# Antibody Fv designs against a putative ATP-dependent zinc protease domain-containing protein

Target: MNKKEIVGLVEKIKIIGQKEIETYALFDSGARSTSVDTRLAAKARLGPIIKTTRIKNPSLKSETRRPVVKAKIQILNRTFDTEVNIQDRSHMSFPVIVGRNILRGNFIIDPYKNHKLYKKMKK

Starting Fv, numbered sequentially along each chain (only binder residues are marked VH or VL): VH: QVQLVQSGAEVKKPGASVKVSCKASGYTFTDYIMHWVRQAPGQGLEWMGWIIPKNGDTNYAQKFQGRVTMTRDTSISTAYMELSRLRSDDTAVYYCARTSFEAKYYNAQALDYWGQGTLVTVSS VL: DIQMTQSPSSLSASVGDRVTITCRASQSIEIGLNWYQQKPGKAPKLLIYAASKLQSGVPSRFSGSGSGTDFTLTISSLQPEDFATYYCQQSLLLPFTFGQGTKVEIK

This is the structural model for those sequences.
């Protein structure tokens, strides 16, 4: 029986490059792809950069592009070989966004799971 | 022996465009990111952007977005940088430089081999 | 953009002197800091990458240290060929940025 596993809005995860880093991720069904904070990518020694991804921002007059690297992301007891875009998230509540590229077919989000931690991190 | 050989010096009028070439040899061109860095006379170094030769993807410093185009031709192992709508303060030596083999992690984009530089003079 | 500030802007030293150049980032760059040497009319040459890793072919009198915001390049015993301008560069956050340079001159 292929069951989707349940995650909260936030879960502890591992980012696995040449080094392993534990962190927290926001599970966001509104995001197409998975994003990792620049400093976490550096600590995990992700790389090499394999491409860039285009980001449209209607409030800016210019195009923004993010580097993309391969990474292994461990969520619960599963490891996902995926691409992540690198973004400076130092001013945001969550250092990692897990998007639909991982969620689809694998997870259901329960907004009550880890709700206390979610509210603490949003603050 | 890794070598980056750039095209010769150019003199341009304001409003013109310039395209500088950088021919790579002694390594697999498509395995290393190519960067462009400029240096105005008597000034420090300024990063302009990069190109990933394998697929042509680019990333430009915001200051140059809309005026710079970086391209490559993998059949001749050559990178190009074109700067349009030139101004007198674009007078500089333009360098190509590749990402180091040893420092290709995201957090260490060091530049181990540089071209000889191309002087572009923009005179009013 | 991350501002990189080198200190001093210039210095005079004699052959055999220990020389220290510092570089400060306006925000943490972890170990994403490189050092370059440039002589007049020449392209820059990579000395140190990842804050402390010595580039192949660079003499062991050059060393780098630091992480976060404060970094140091040290030349343990200055040689005649070391009179040049030195640049730090951060390569963590786009756009990558250089320090303003430190000119090392003969006393």
């Amino acid at each position: 029986m292929n069951k989707k596993e349940i995650v909260g809005l936030v879960e502890k995860i591992k980012i696995i490059g040449q080094k392993e880093i534990e962190t927290y991720a926001l599970f966001d069904s509104g995001a197409r792809s998975t994003s990792v904070d620049t400093r976490l990518a550096a600590k995990a020694r992700l790389g090499p950069i394999i491409k860039t991804t285009r980001i449209k921002n209607p409030s800016l007059k210019s195009e923004t592009r993010r580097p993309v690297v391969k990474a292994k992301i461990q969520i619960l007891n599963r490891t996902f070989d995926t691409e992540v875009n690198i973004q400076d998230r130092s001013h945001m509540s969550f250092p990692v966004i897990v998007g639909r590229n991982i969620l689809r077919g694998n997870f259901i989000i329960d907004p009550y799971k880890n709700h206390k931690l979610y509210k603490k991190m949003k603050k | 022996q890794v070598q980056l050989v750039q095209s010769g010096a150019e003199v341009k009028k304001p409003g013109a465009s310039v395209k500088v070439s950088c021919k790579a040899s002694g390594y697999t061109f498509t395995d290393y990111i190519m960067h462009w860095v400029r240096q105005a006379p008597g000034q420090g170094l300024e990063w302009m952007g990069w190109i990933i030769p394998k697929n042509g993807d680019t990333n430009y410093a915001q200051k140059f977005q809309g005026r710079v185009t970086m391209t490559r031709d993998t059949s001749i192992s050559t990178a190009y940088m074109e700067l349009s709508r030139l101004r007198s303060d674009d007078t500089a030596v333009y360098y190509c430089a590749r990402t180091s083999f040893e420092a290709k992690y995201y957090n260490a984009q060091a530049l181990d081999y540089w071209g000889q530089g191309t002087l572009v003079t923009v005179s009013s | 953009d991350i501002q990189m500030t080198q200190s001093p802007s210039s210095l005079s030293a004699s052959v055999g002197d220990r020389v220290t150049i510092t570089c400060r980032a306006s925000q943490s760059i972890e170990i994403g800091l490189n050092w370059y040497q440039q002589k007049p009319g020449k392209a820059p040459k990579l000395l140190i990458y990842a804050a402390s890793k010595l580039q192949s072919g660079v003499p062991s009198r050059f060393s780098g240290s630091g992480s976060g915001t404060d970094f140091t390049l040290t030349i343990s015993s200055l040689q005649p060929e070391d009179f040049a301008t030195y640049y730090c560069q951060q390569s963590l956050l786009l756009p990558f940025t250089f320090g303003q340079g430190t000119k090392v001159e003969i006393k």

All structures and binding outcomes here come from calculation, and none has been measured.

## Contacts around target Lys51 and Thr38

The first design combines VH I52D and VH N107Q, at residues that rest against target Lys51 and Ala42, respectively. Predicted affinity decreases sharply, and no reliable binding mode emerges. Aspartate might seem a good partner for lysine, but the nonpolar contact of isoleucine may matter more. The longer glutamine could also be responsible.

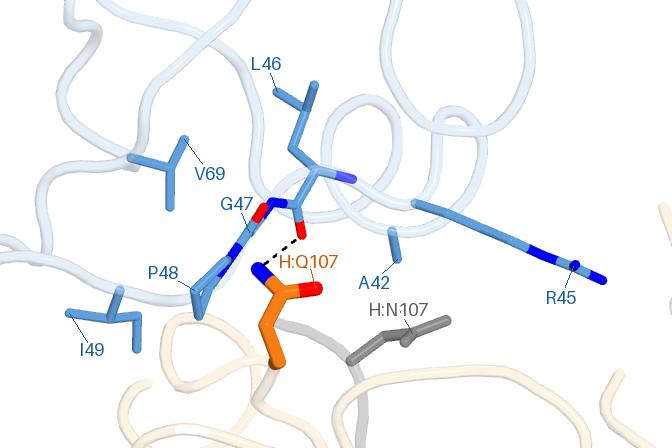
VH N107Q near target Ala42, Arg45 and Leu46, with the old side chain gray, the new one orange and target residues blue. Each close-up shows one of several predicted models, with close polar atoms joined by dashes; the text follows the consensus of the predictions, so the two can differ.

The next design makes VL L92F and VL L93I in the starting Fv. Both leucines touch target Thr38, with VL Leu92 also reaching Arg39 and VL Leu93 reaching Asp88. The calculation disfavors the pair. Phenylalanine keeps the old contacts, but isoleucine loses Thr38, and the backbone of VL Ser28 no longer hydrogen-bonds to Arg39. The altered side-chain shapes probably fit less well against this helix.

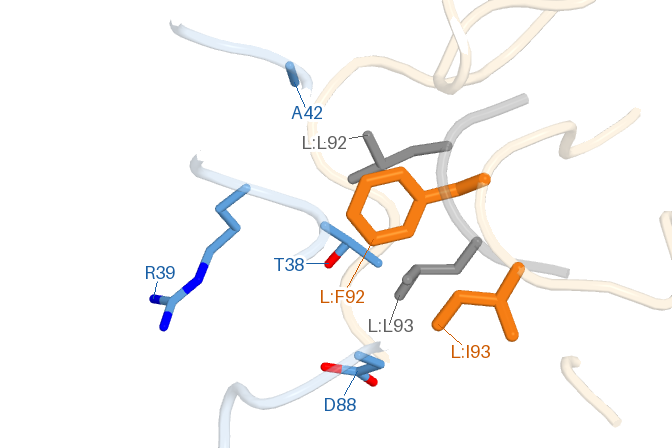
VL L92F and VL L93I with target Thr38, Arg39 and Asp88.

VH D57G is then paired with VH Y106N. VH Asp57 lies against target Lys51 and hydrogen-bonds to the Thr52 backbone. VH Tyr106 touches Thr38, Ile49, Pro67 and Ile86, and forms a backbone hydrogen bond with Leu46. The changes are predicted to impair binding severely, leaving the placement of the Fv uncertain. Glycine has no side chain to make the Thr52 bond, and asparagine is probably too small and polar for this largely hydrophobic site.

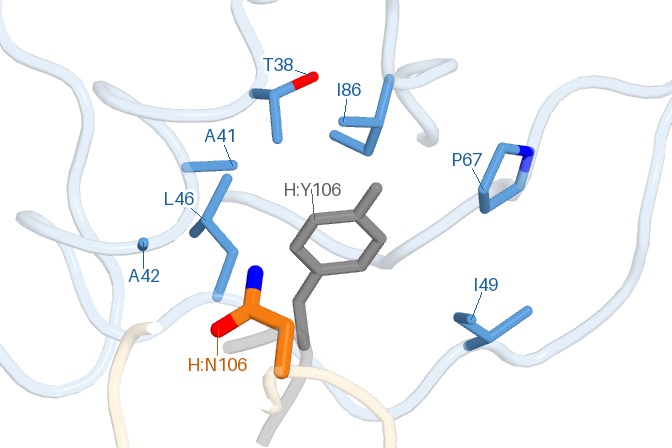
VH Y106N among target Thr38, Leu46, Ile49, Pro67 and Ile86.

VH Y105T replaces a tyrosine that contacts and hydrogen-bonds to target Gln18, while VL L92N replaces the leucine beside Thr38 and Arg39. The modelled interface deteriorates greatly and has no dependable geometry. Threonine may be too short to reach Gln18, and asparagine gives up a nonpolar surface.

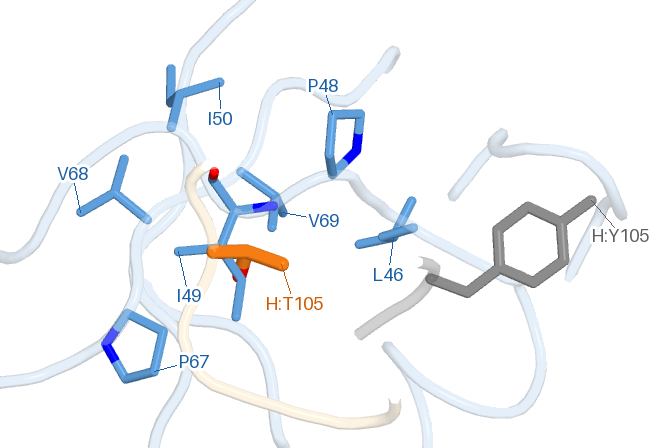
VH Y105T overlaid on the earlier pose, near target Leu46, Pro48 and Ile49.

VH D57Y and VH T58Q alter neighbors that both hydrogen-bond to target Thr52, the first through its side chain and the second through its backbone. This design is strongly disfavored by the calculation, which finds no convincing complex. Larger side chains may crowd the close approach that these bonds require. The starting Fv remains the best design so far.

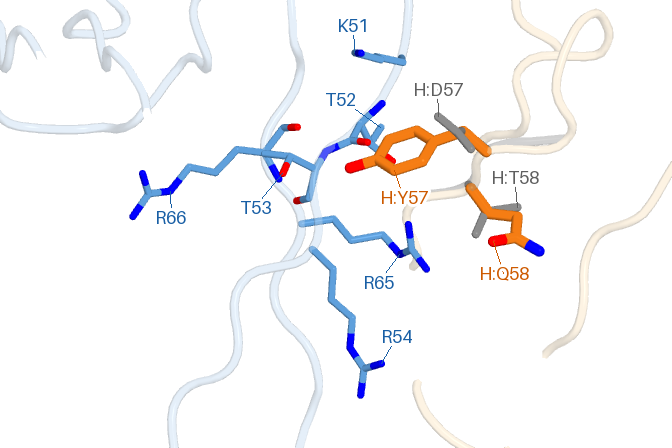
VH D57Y and VH T58Q overlaid on the earlier pose, beside target Lys51, Thr52 and Arg65.

## Contacts around target Ala42 and Pro67

VH N107P and VL E30S change residues that touch target Ala42 and Arg39, respectively. Predicted affinity is essentially unchanged, and neither change is kept. The Fv shifts so that proline meets Ala41, Ala42 and Ile86, and serine meets Thr38 and Asp88. Meanwhile, CDR-H2 loses its Lys51 contacts and the hydrogen bond from VH Asn55 to Ile50. Gains on one side of the site appear to offset losses on the other.

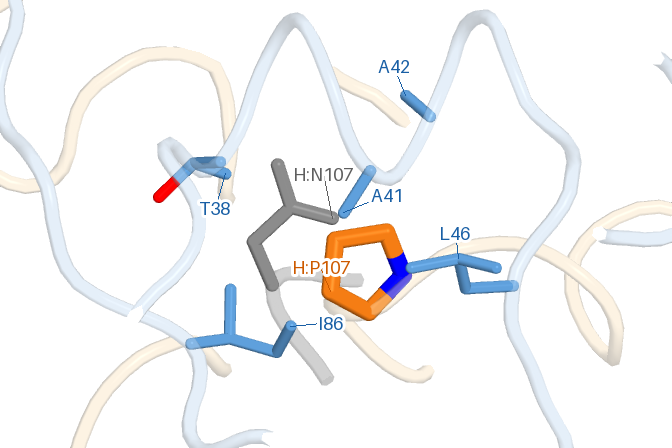
VH N107P near target Ala41, Ala42 and Ile86, with the old binder overlaid on the new pose.

The following design carries VH N59L and VL L94V. VH Asn59 hydrogen-bonds to the backbone of target Arg65, and VL Leu94 touches Pro67. The modelled interface improves, making this the best design so far. VH Leu59 nestles against Thr52, Arg65, Arg66 and Pro67, whereas VL Val94 has no persistent target contact and VL Leu93 loses Thr38. Broad nonpolar contact may outweigh the lost hydrogen bond, and the shorter valine may make room for it, though the two effects cannot be separated.

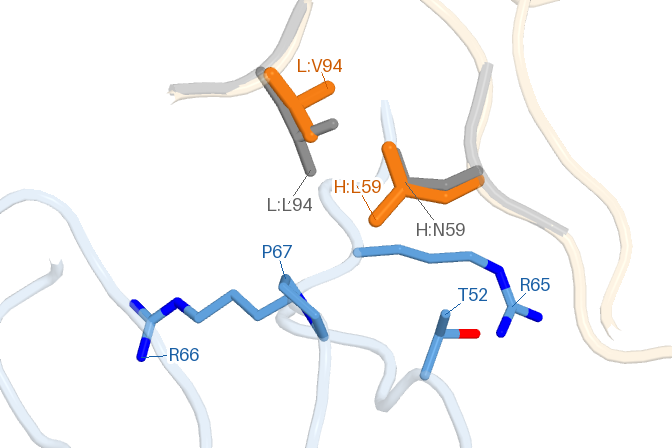
VH N59L and VL L94V with target Thr52, Arg65, Arg66 and Pro67.

## CDR-H3 and its surroundings

On this new background, VH Y106K replaces the tyrosine lying among target Thr38, Ile49, Pro67 and Ile86, and VL L93V shortens the leucine next to Asp88. Predicted affinity drops steeply, with no well-defined arrangement of the partners. Placing a charge in hydrophobic surroundings is a likely cost, and valine may add to it.

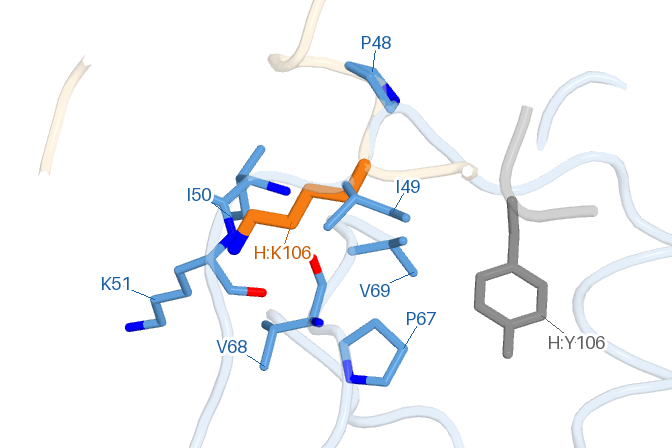
VH Y106K overlaid on the earlier pose, near target Ile49, Pro67 and Val69.

VH L59N restores asparagine in place of the leucine spanning target Thr52 and Arg65 to Pro67, and VH Y106F removes the hydroxyl from the tyrosine beside Ile49 and Ile86. The calculation heavily disfavors the combination. Asparagine makes no lasting contact, and phenylalanine touches only Ala41 and Ile86, without the backbone bond to Leu46. VH Thr58 also loses its bond to Thr52. Both heavy-chain loops seem to loosen, so neither change can be blamed alone.

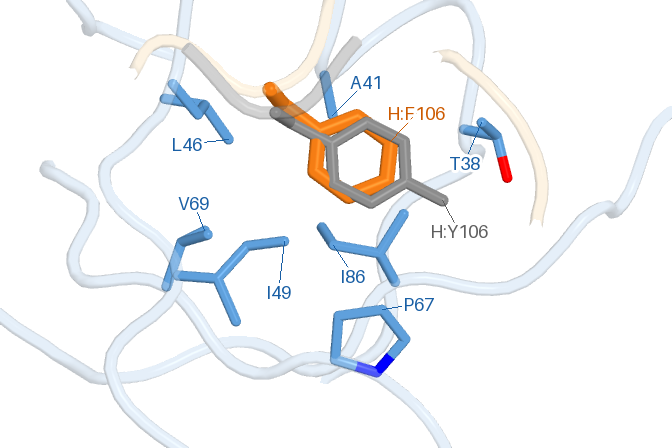
VH Y106F among target Ala41, Leu46, Ile49 and Ile86.

VH Y105F and VH Y106M come next. In the best design so far, VH Tyr105 hydrogen-bonds to target Gln18 and touches Arg45, while VH Tyr106 occupies the site by Ile49 and Ile86. The pair is predicted to improve binding and is carried forward. Phenylalanine touches Gln18 and Gly47 without the hydrogen bond. Methionine keeps the backbone bond to Leu46 and contacts Ala41, Ala42, Leu46, Ile49, Val69 and Ile86, suggesting that a flexible nonpolar chain follows this pocket better than a rigid ring. Elsewhere, VL Leu93 regains Thr38 and VH Leu59 loses Arg66.

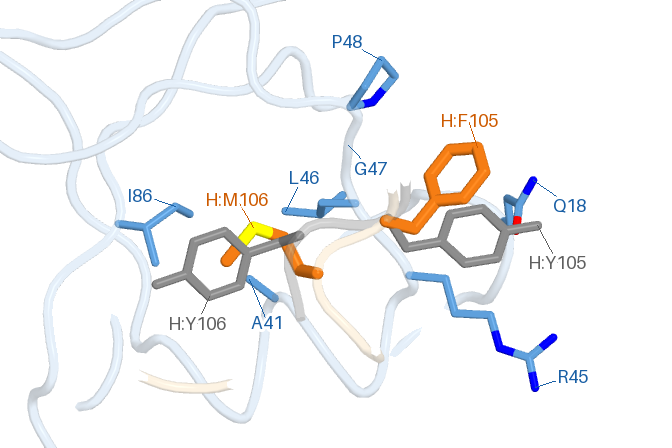
VH Y106M and VH Y105F with target Gln18, Ala41, Leu46, Gly47 and Ile86.

VH W50F then shrinks a tryptophan that touches target Ile49, Thr52 and Pro67, while VH F105Y returns a hydroxyl to the ring by Gln18 and Gly47. Predicted affinity increases, and both changes are kept. VH Phe50 retains Ile49 and Thr52, and VH Tyr105 recovers the Gln18 hydrogen bond and also touches Leu46. VH Thr58 gains a backbone bond to Arg65, and VH Leu59 regains Arg66. The smaller ring may let CDR-H2 settle closer, although the restored hydroxyl could equally explain the gain.

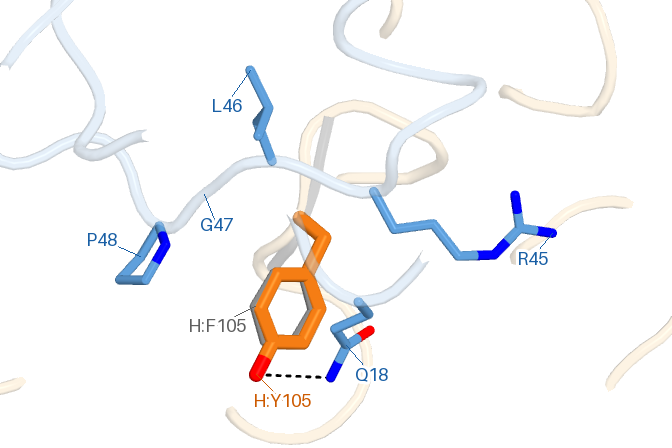
VH F105Y beside target Gln18, Leu46 and Gly47.

## CDR-H2 and partner sites

VH F50H changes the ring against target Ile49 and Thr52, and VL L93E changes the leucine against Thr38 and Asp88. Relative to the best design so far, predicted binding is greatly impaired, and the Fv cannot be placed reliably. Histidine brings polarity to a nonpolar contact, and glutamate probably repels Asp88.

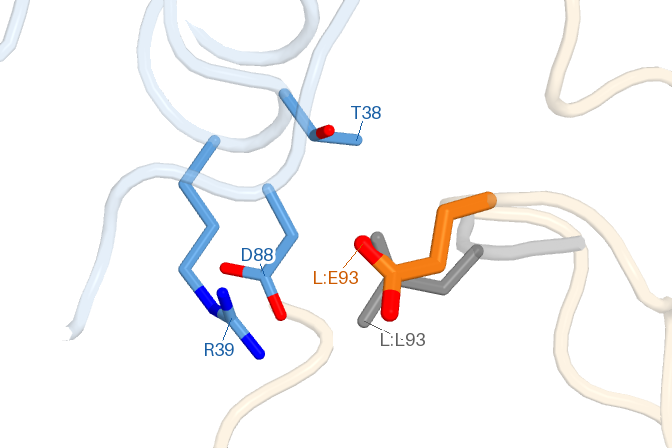
VL L93E overlaid on the earlier pose, near target Thr38, Arg39 and Asp88.

VH F50Q replaces the same ring, this time with VH D57H at the aspartate that touches target Lys51 and hydrogen-bonds to Thr52. The modelled interface deteriorates markedly, and no trustworthy structure results. Glutamine probably covers Ile49 poorly, and histidine may be unable to reproduce the bond made by the carboxylate.

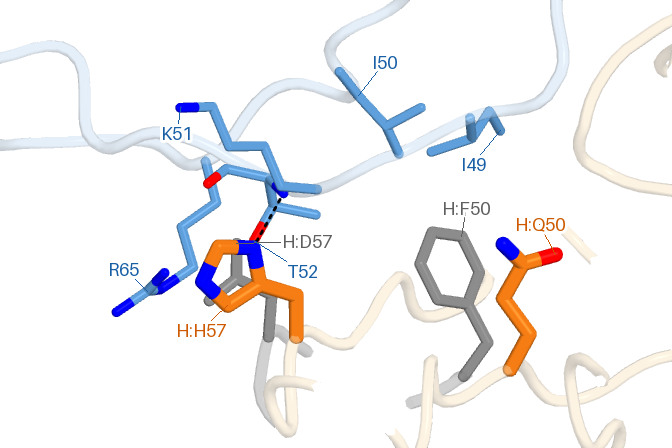
VH D57H and VH F50Q with target Ile49, Lys51 and Thr52.

VH D57N removes the charge beside target Lys51 and Thr52, and VL L92V trims the leucine on Thr38 and Arg39. Predicted affinity decreases greatly. The Fv moves, leaving asparagine only grazing Lys70, Ala71, Lys72 and Asp81, and valine grazing Ile49. VH Tyr105 loses its Gln18 bond, and VH Met106 loses Ala41. Since asparagine is about the size of aspartate, charge may matter here, but the shorter valine could also cause the displacement.

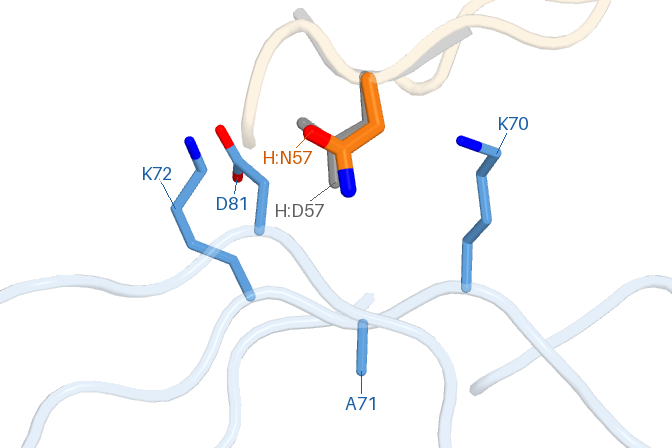
VH D57N near target Lys70, Ala71, Lys72 and Asp81, with the old binder overlaid on the new pose.

VH I52N replaces the isoleucine against target Lys51, and VH M106F replaces the methionine in the pocket lined by Ala41, Leu46 and Val69. The design is strongly disfavored by the calculation. Asparagine only brushes Ile49 and Ile50. Phenylalanine keeps the Leu46 backbone bond and touches Thr38, Ile49 and Ile86, but misses Ala41, Ala42 and Val69. VH Thr58 loses Arg65, VH Lys104 loses Pro48, and VH Tyr105 loses Gly47. A shallower fit in the pocket and a lost nonpolar contact with Lys51 may both contribute.

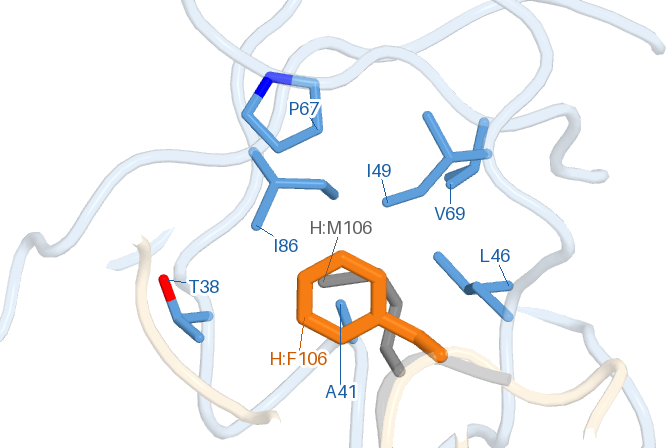
VH M106F among target Thr38, Ala41, Leu46, Ile49, Val69 and Ile86.

## The interface as a whole

The best design overall differs from the start by VH W50F, VH N59L, VH Y106M and VL L94V. It has a confidently modelled interface and is predicted to bind far better than the starting Fv.

Its sequence is: VH: QVQLVQSGAEVKKPGASVKVSCKASGYTFTDYIMHWVRQAPGQGLEWMGFIIPKNGDTLYAQKFQGRVTMTRDTSISTAYMELSRLRSDDTAVYYCARTSFEAKYMNAQALDYWGQGTLVTVSS VL: DIQMTQSPSSLSASVGDRVTITCRASQSIEIGLNWYQQKPGKAPKLLIYAASKLQSGVPSRFSGSGSGTDFTLTISSLQPEDFATYYCQQSLLVPFTFGQGTKVEIK

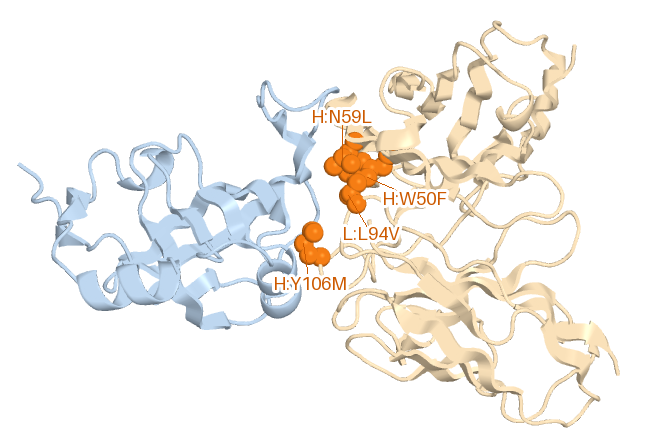
The final complex, with the target pale blue, the binder pale orange and the side chains that differ from the start as orange spheres.

Because the changes come in pairs, the preferences at individual positions are inferences. In CDR-H3, the predictions favor flexible, nonpolar VH Met106 in the pocket formed by target Ala41, Ala42, Leu46, Ile49, Val69 and Ile86. Beside it, they favor an aromatic residue at VH 105, where tyrosine can also hydrogen-bond to Gln18.

In CDR-H2, they favor nonpolar VH Phe50, VH Ile52 and VH Leu59 against target Ile49, Lys51 and Pro67, respectively. VH Asp57 and the backbone of VH Thr58 supply hydrogen bonds to Thr52. In the light chain, they favor keeping VL Leu92 and VL Leu93 against the Thr38 helix, while VL 94 need not touch the target.

The predictions argue against polar or charged replacements at these nonpolar positions, including an acid facing target Asp88. They also caution against phenylalanine at VH 106, reshaping either light-chain leucine, and replacing VH Asp57, even with asparagine.